# A nanobody against flagellar protein FliS

Target, flagellar protein FliS from Sphingomonadales: MEGASPHRLVSILYEELQNALAGAIRAREGGQDVAANSQMARAKSILAALEAGLDFDRGGTLATTLCGIYRAMQRQLANTPNDVEKLNEVRSGVANLAESWRALVA

Starting nanobody, numbered sequentially rather than by an antibody scheme: QVQLVESGGGLVQAGGSLRLSCAASRSTISLFLMGWYRQAPGKQRELVADILDSGRINYADSVKGRFTIARDNAKNTAYLQMNSLKPEDTAVYYCNAATLKGGILDLWGQGTQVTVSS

Here is the predicted structure of the unmutated complex.
Amino acid sequence: MEGASPHRLVSILYEELQNALAGAIRAREGGQDVAANSQMARAKSILAALEAGLDFDRGGTLATTLCGIYRAMQRQLANTPNDVEKLNEVRSGVANLAESWRALVA
Amino acid sequence: QVQLVESGGGLVQAGGSLRLSCAASRSTISLFLMGWYRQAPGKQRELVADILDSGRINYADSVKGRFTIARDNAKNTAYLQMNSLKPEDTAVYYCNAATLKGGILDLWGQGTQVTVSS
């Protein structure tokens, strides 16, 4: 009865986080602050869900490492929400996570 | 508690069509993802299609061009239109959904039988 849901859901969340960050960047570059703020809110909600979903009892060192990464990304979004260069840094970090996540369980 | 209720399964001849529906028991819950998996006897459960609240869609290669997924976010309902059905589409079809509230919560329906006769 097991599905592949937990790994697939995290992969989907990483893709959606990348999309939200890309949308926020495009909106900032276009001067569309309301649209950018909406995309930022989605990115923050996804990071919060990823952090809340961590299982430290089963995940051990990986869960601790991911927790630190997610919290660092959340701090960056909170501290520099209008800085496109910093948003791109977070976006690149998520892309690296997504690739590592796919390779780890493949 | 949220439950998913599937409907629309049945027996159909090859080349025929069926439309599956999946409704969440509480229309006010926000569902990040809705989709369908299927499991034929003796086989592993496989993804058929899913759709995000953003509208992004993914299909299994075996159903592309024949199946169409859609959702009504206001009703928390997903639909799977299955055209040009083949005997190999015979399976139990399970609705699947996920919410992000309180972490990642994964939901499954009880399944509906689809049988395609030659």

All structures and binding outcomes here were predicted by computer, and none was measured in an experiment.

## CDR1 and its neighbouring loops

For round 1, which combined F32->Y in the binder's CDR1 with I104->V in CDR3, predicted binding was lower. F32 had rested against target I12, L13 and E16, and I104 against target L9 and L13. The variant could not be placed reliably. An added hydroxyl or a shortened side chain may have disturbed this largely hydrophobic patch, and the starting design remained the current lead.

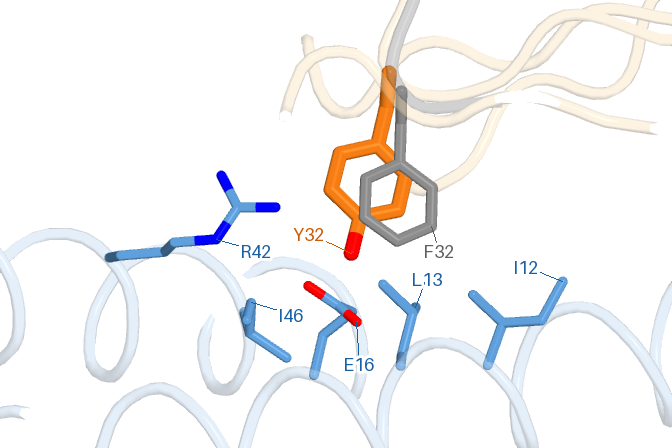
Binder F32->Y is shown near target I12, L13 and E16, with the old side chain gray, the new one orange and target residues blue. Only one of the repeated predictions is pictured each time, with dashes for its possible hydrogen bonds; some don't hold up in repeat predictions, and the text doesn't count them.

Round 2 paired F32->Q with R56->F in CDR2, and greatly weakened predicted affinity. Binder R56 had formed salt bridges with target E15 and E16, which phenylalanine cannot do, while glutamine put a polar group in place of the ring at 32. No dependable pose emerged to separate the effects, and the pair was dropped.

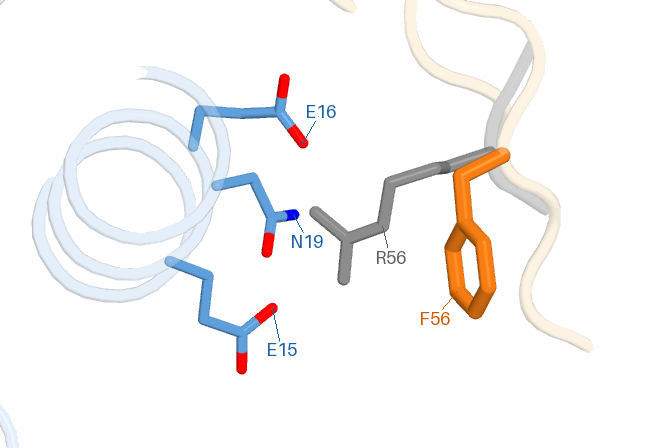
Binder R56->F, laid onto the earlier pose, is shown near target E15, E16 and N19.

As a result of F32->D alone in round 3, much of the predicted affinity was lost. The model found no convincing pose, and the replacement was discarded. Aspartate probably failed to cover target I12 and L13 as the ring had, and it would bring a negative charge close to target E16.

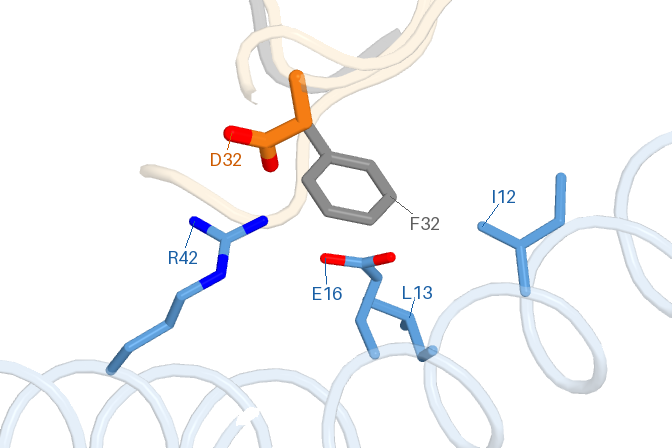
Binder F32->D, laid onto the earlier pose, is shown near target I12, L13, E16 and R42.

Following D53->T in CDR2 in round 4, the binder was predicted to bind far more weakly. D53 had formed a salt bridge with target R42, a pairing unavailable to neutral threonine. The pose became uncertain after this single change, suggesting that the charge pair helped anchor the binder. D53 stayed.

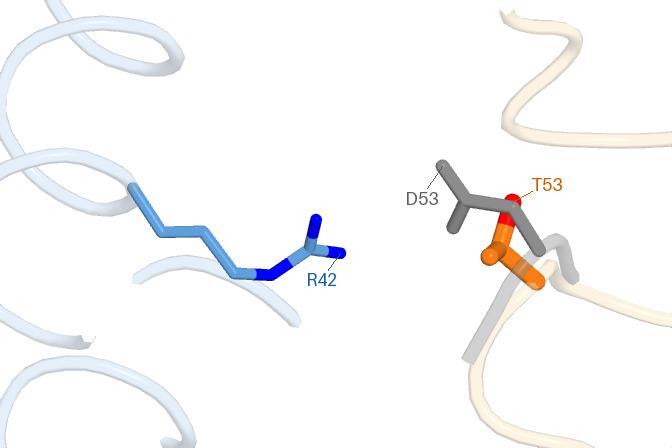
Binder D53->T is shown near target R42.

The thing to know about round 5, N58->Y in CDR2 with L100->G in CDR3, is that it severely weakened the modelled interaction. N58 had only grazed target R8, whereas L100 had lain against target L13 and A49. Glycine would leave that surface uncovered and loosen the loop, though without a reliable pose the tyrosine could not be cleared of blame. Neither was kept.

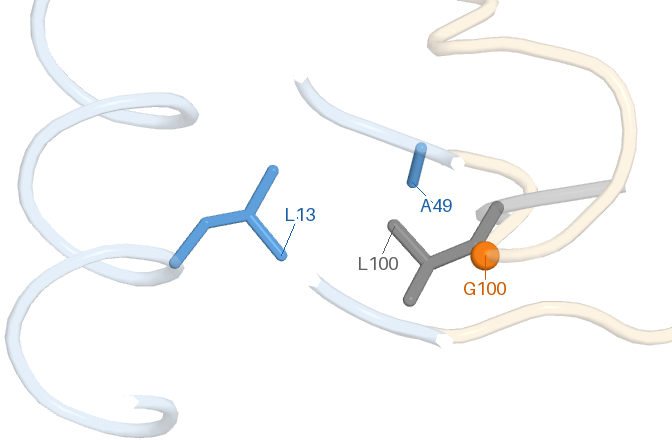
Binder L100->G is shown near target L13 and A49.

## The surface around target R8 and L9

For round 6, L52->V in CDR2 with I104->L, predicted binding was higher. Binder L52 had touched target I12 and E16, and the shorter valine kept only E16. L104 retained isoleucine's contacts with target L9 and L13 and also reached A49, while binder L100 shifted from target L13 toward S45. Leucine's different branching may have fitted the patch better, although neither replacement was tested alone. Both entered the current lead.

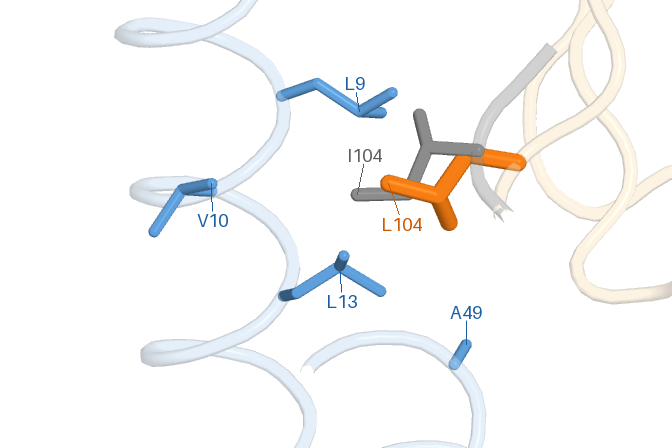
Binder I104->L is shown near target L9, V10, L13 and A49.

Round 7 combined N58->E with A98->L in CDR3, and improved predicted affinity. Binder N58 had merely rested against target R8, but glutamate formed a salt bridge with it. A98 had made no steady contact, but leucine reached target L9. Elsewhere, binder R45 gained a hydrogen bond to the backbone of target E2, while binder R56 lost its bridge to target E16 and lay near the like-charged R8. The new charge pair and hydrophobic contact plausibly outweighed those costs, and both replacements were carried forward.

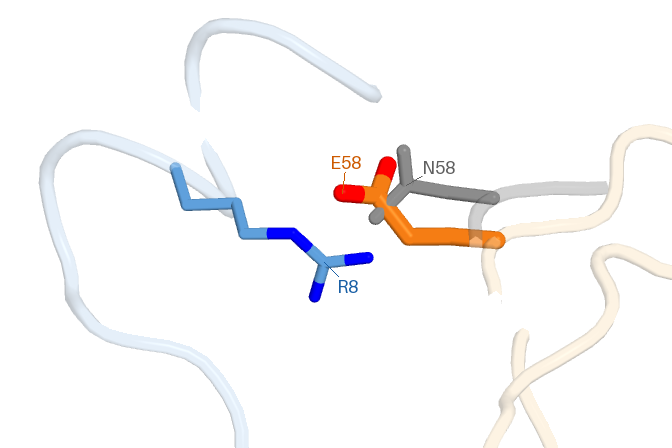
Binder N58->E is shown near target R8.

As a result of L98->F in round 8, predicted affinity was neither appreciably gained nor lost. The ring kept leucine's contact with target L9 and added G3 and A4 of the target's N-terminal loop. Touching more residues brought no evident benefit, so the current lead retained L98.

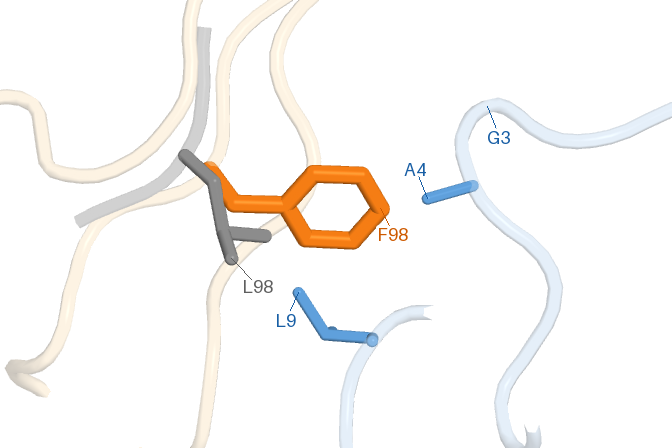
Binder L98->F is shown near target G3, A4 and L9.

## The contacts along the target's helices

Following V52->G and S54->D in CDR2 in round 9, the binder was expected to bind much more weakly. V52 had leaned on target E16, and S54 had hydrogen-bonded to it. The variant adopted a different pose, in which G52 had no steady contact and D54 formed a salt bridge with target R75. Lost packing and repulsion from E16 may have displaced the binder. The pair was rejected.

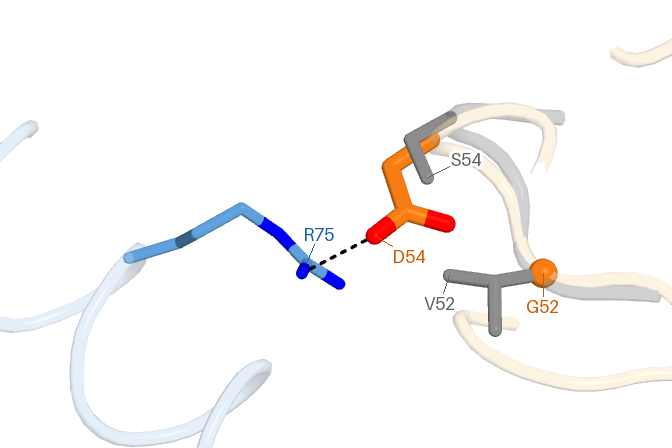
Binder S54->D and V52->G are shown with target R75, the old binder laid onto the new pose.

Round 10 joined F32->Y to D50->L in CDR2, and sharply weakened the predicted interaction. Binder D50 had formed a salt bridge with target R8, which leucine could not preserve, and tyrosine again added a hydroxyl near target I12, L13 and E16. The pose was unresolved, and either replacement could have been responsible. The current lead stood.

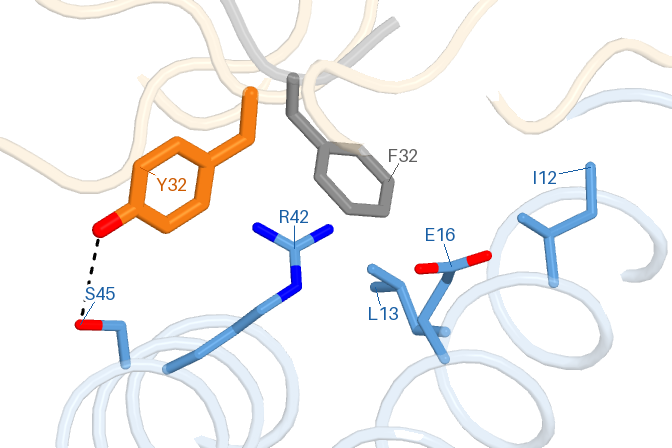
Binder F32->Y is shown near target I12, L13, E16, R42 and S45.

For round 11, D53->E with L104->M, predicted binding was lower. Binder E53 kept the salt bridge to target R42 and escaped aspartate's closeness to the like-charged E16. M104 held target L9 and A49 but lost L13, which binder L100 picked up, and binder R45 lost its hydrogen bond to target E2. These mixed changes did not clearly explain the decline, and neither replacement was kept.

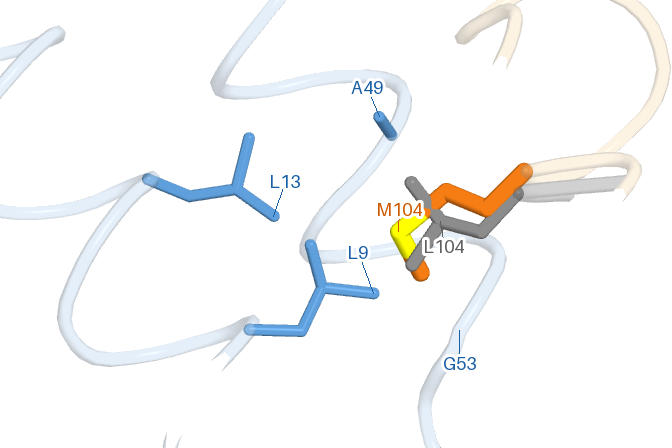
Binder L104->M is shown near target L9, L13, A49 and G53.

Round 12 brought F32->M and D50->E, and greatly reduced predicted affinity. Both preserved broad chemical character, yet no trustworthy pose remained. Methionine may have lacked the flat surface that F32 presented to target I12 and L13, or glutamate may have been too long to reproduce D50's bridge to target R8. The current lead was unchanged.

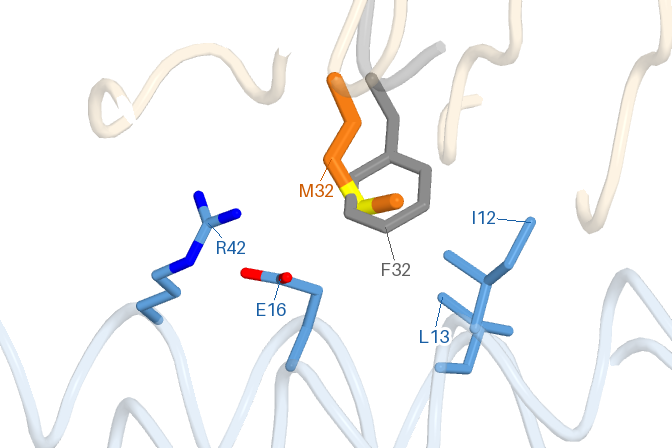
Binder F32->M is shown near target I12, L13, E16 and R42.

As a result of L100->K and L104->E in round 13, a large share of predicted affinity was lost. Binder L100 had contacted target S45 and A49, but lysine only brushed A49. L104 had covered target L9, L13 and A49, but glutamate just skimmed A52. Neither charge found a partner, so hydrophobic contact was apparently surrendered without compensation. Both were discarded.

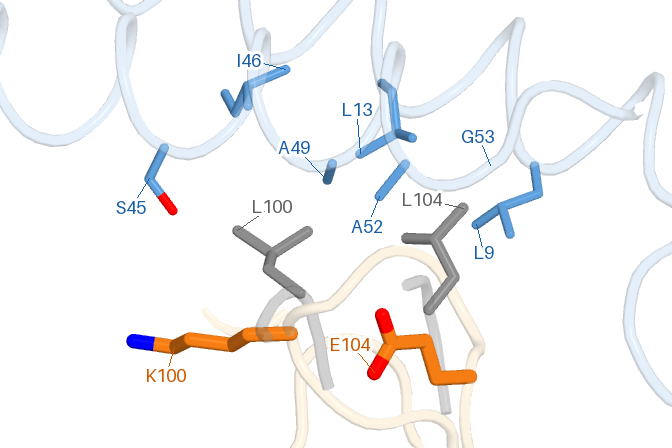
Binder L104->E and L100->K are shown near target L9, L13, S45, A49 and A52.

## The target's N-terminal loop and adjoining helices

Following D53->G and D106->V in round 14, the binder was predicted to bind far more weakly. Glycine removed the acid that paired with target R42. In CDR3, D106 had hydrogen-bonded to the backbone of target G3, which a valine side chain cannot do. No reliable pose was found, and the pair was dropped. Given round 4, the loss at 53 might have been enough by itself.

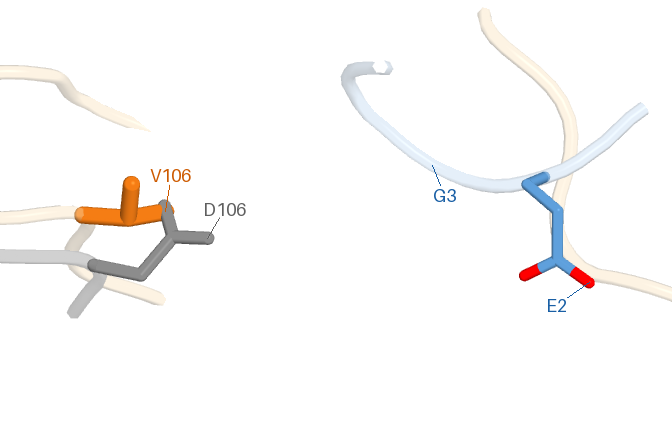
Binder D106->V is shown near target E2 and G3.

The thing to know about L104->R, alone in round 15, is that it strengthened the predicted interaction. Arginine gave up leucine's contacts with target L13 and A49 but kept L9. It also lay against target E2, formed a salt bridge with it and hydrogen-bonded to the backbone of target A4. Binder D106 took over a contact with E2 from binder W108. Arginine probably suited this boundary because its stem could touch the helix while its charged tip engaged the loop. This variant became the current lead.

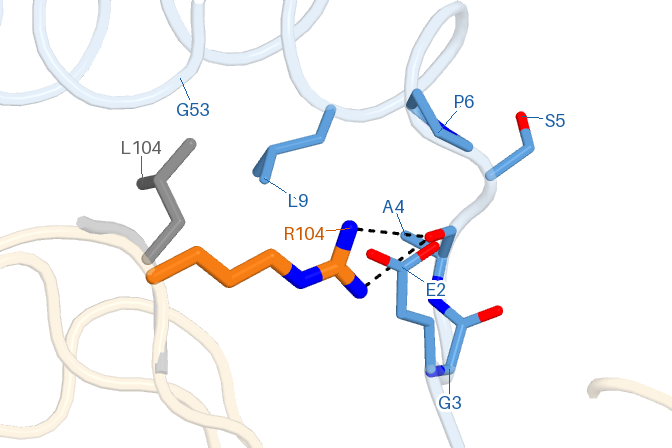
Binder L104->R is shown near target E2, G3, A4 and L9.

For round 16, F32->E with N96->Q in CDR3, predicted binding was much lower. Binder N96 had made only slight contact with target G3, whereas F32 had covered target I12, L13 and E16. The pose was uncertain, but the likelier cause was an acid beside hydrophobic residues and E16, as in round 3. Neither replacement was retained.

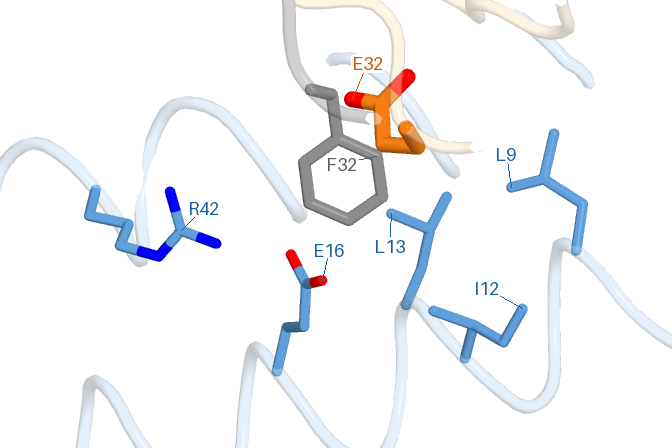
Binder F32->E is shown near target L9, I12, L13, E16 and R42.

Round 17 combined D53->E with L100->G, and weakened predicted affinity severely, leaving no dependable pose. Glutamate had been able to reach target R42 in round 11, so suspicion fell more on the removal of binder L100, which by now lay against target L13 and A49 again. The pair was set aside.

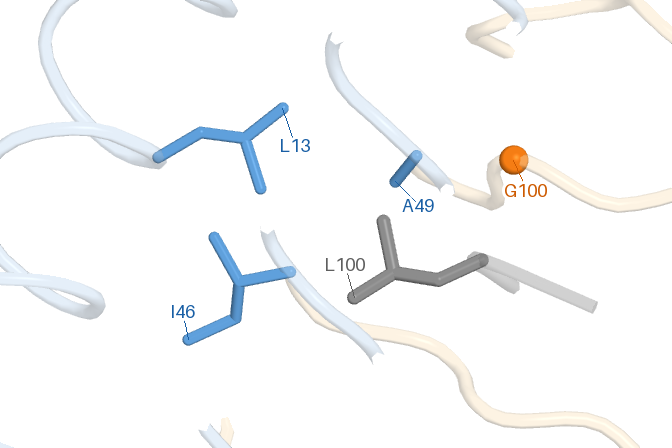
Binder L100->G is shown near target L13, I46 and A49.

As a result of V52->S and R104->K in round 18, much predicted affinity was lost. Binder S52 exchanged valine's packing against target E16 for a hydrogen bond. K104 held none of arginine's contacts with target E2, A4 or L9, although binder W108 regained E2. Positive charge alone seemed insufficient at 104, but the serine may also have contributed. The current lead was kept.

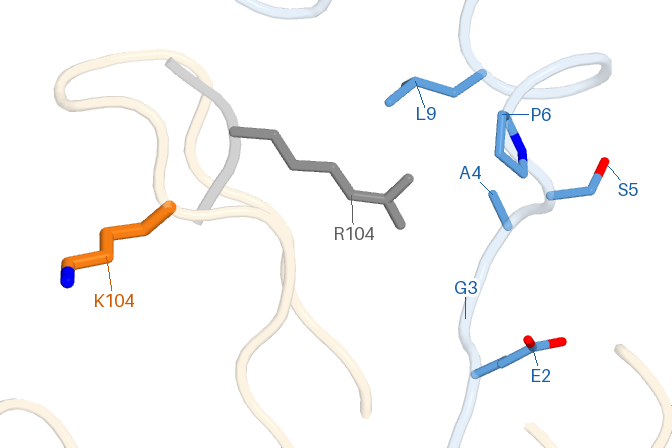
Binder R104->K is shown near target E2, G3, A4 and L9.

## The whole interface

The best design came from round 15 and carried L52->V, N58->E, A98->L and I104->R. It was predicted to bind far better than the starting nanobody, and its interface was modelled with confidence.

Its sequence was: QVQLVESGGGLVQAGGSLRLSCAASRSTISLFLMGWYRQAPGKQRELVADIVDSGRIEYADSVKGRFTIARDNAKNTAYLQMNSLKPEDTAVYYCNALTLKGGRLDLWGQGTQVTVSS

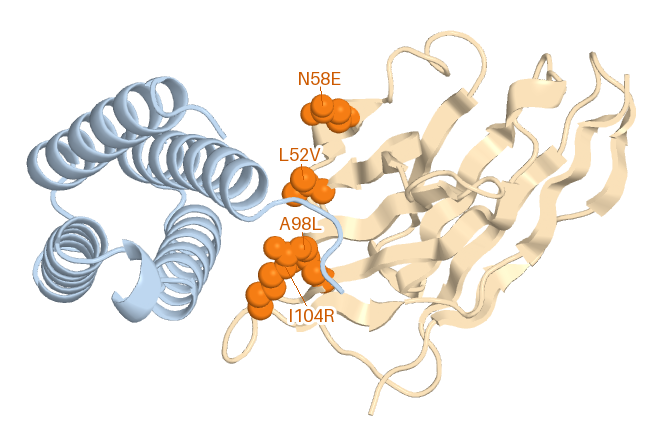
The whole final complex is shown with the target pale blue, the binder pale orange and side chains that differ from the start as orange spheres.

## What FliS wants from a binder

The predictions favored hydrophobic cover for the target's helices: binder F32 over target I12 and L13, L100 over L13 and A49, and leucine or phenylalanine at 98 against L9. Every variant lacking F32 or L100 fared worse, although only F32->D was tested alone.

Around that patch, they favored complementary charges: binder D50 and E58 for target R8, an acid at 53, preferably aspartate, for target R42, and R56 for target E15. Binder V52 and S54 met target E16 with packing and a hydrogen bond. At the target's N-terminal loop, the preferred residue at binder 104 was arginine, which linked E2 and A4 with L9. Binder D106 and framework residues Y37 and W108 added hydrogen bonds to that loop's backbone.

The predictions argued against acids at binder 32 and a neutral residue at 53. With less certainty, because the replacements came in pairs, they also disfavored glycine at 52 or 100, an acid at 54, unpartnered charges over the hydrophobic patch, and lysine as a stand-in for R104.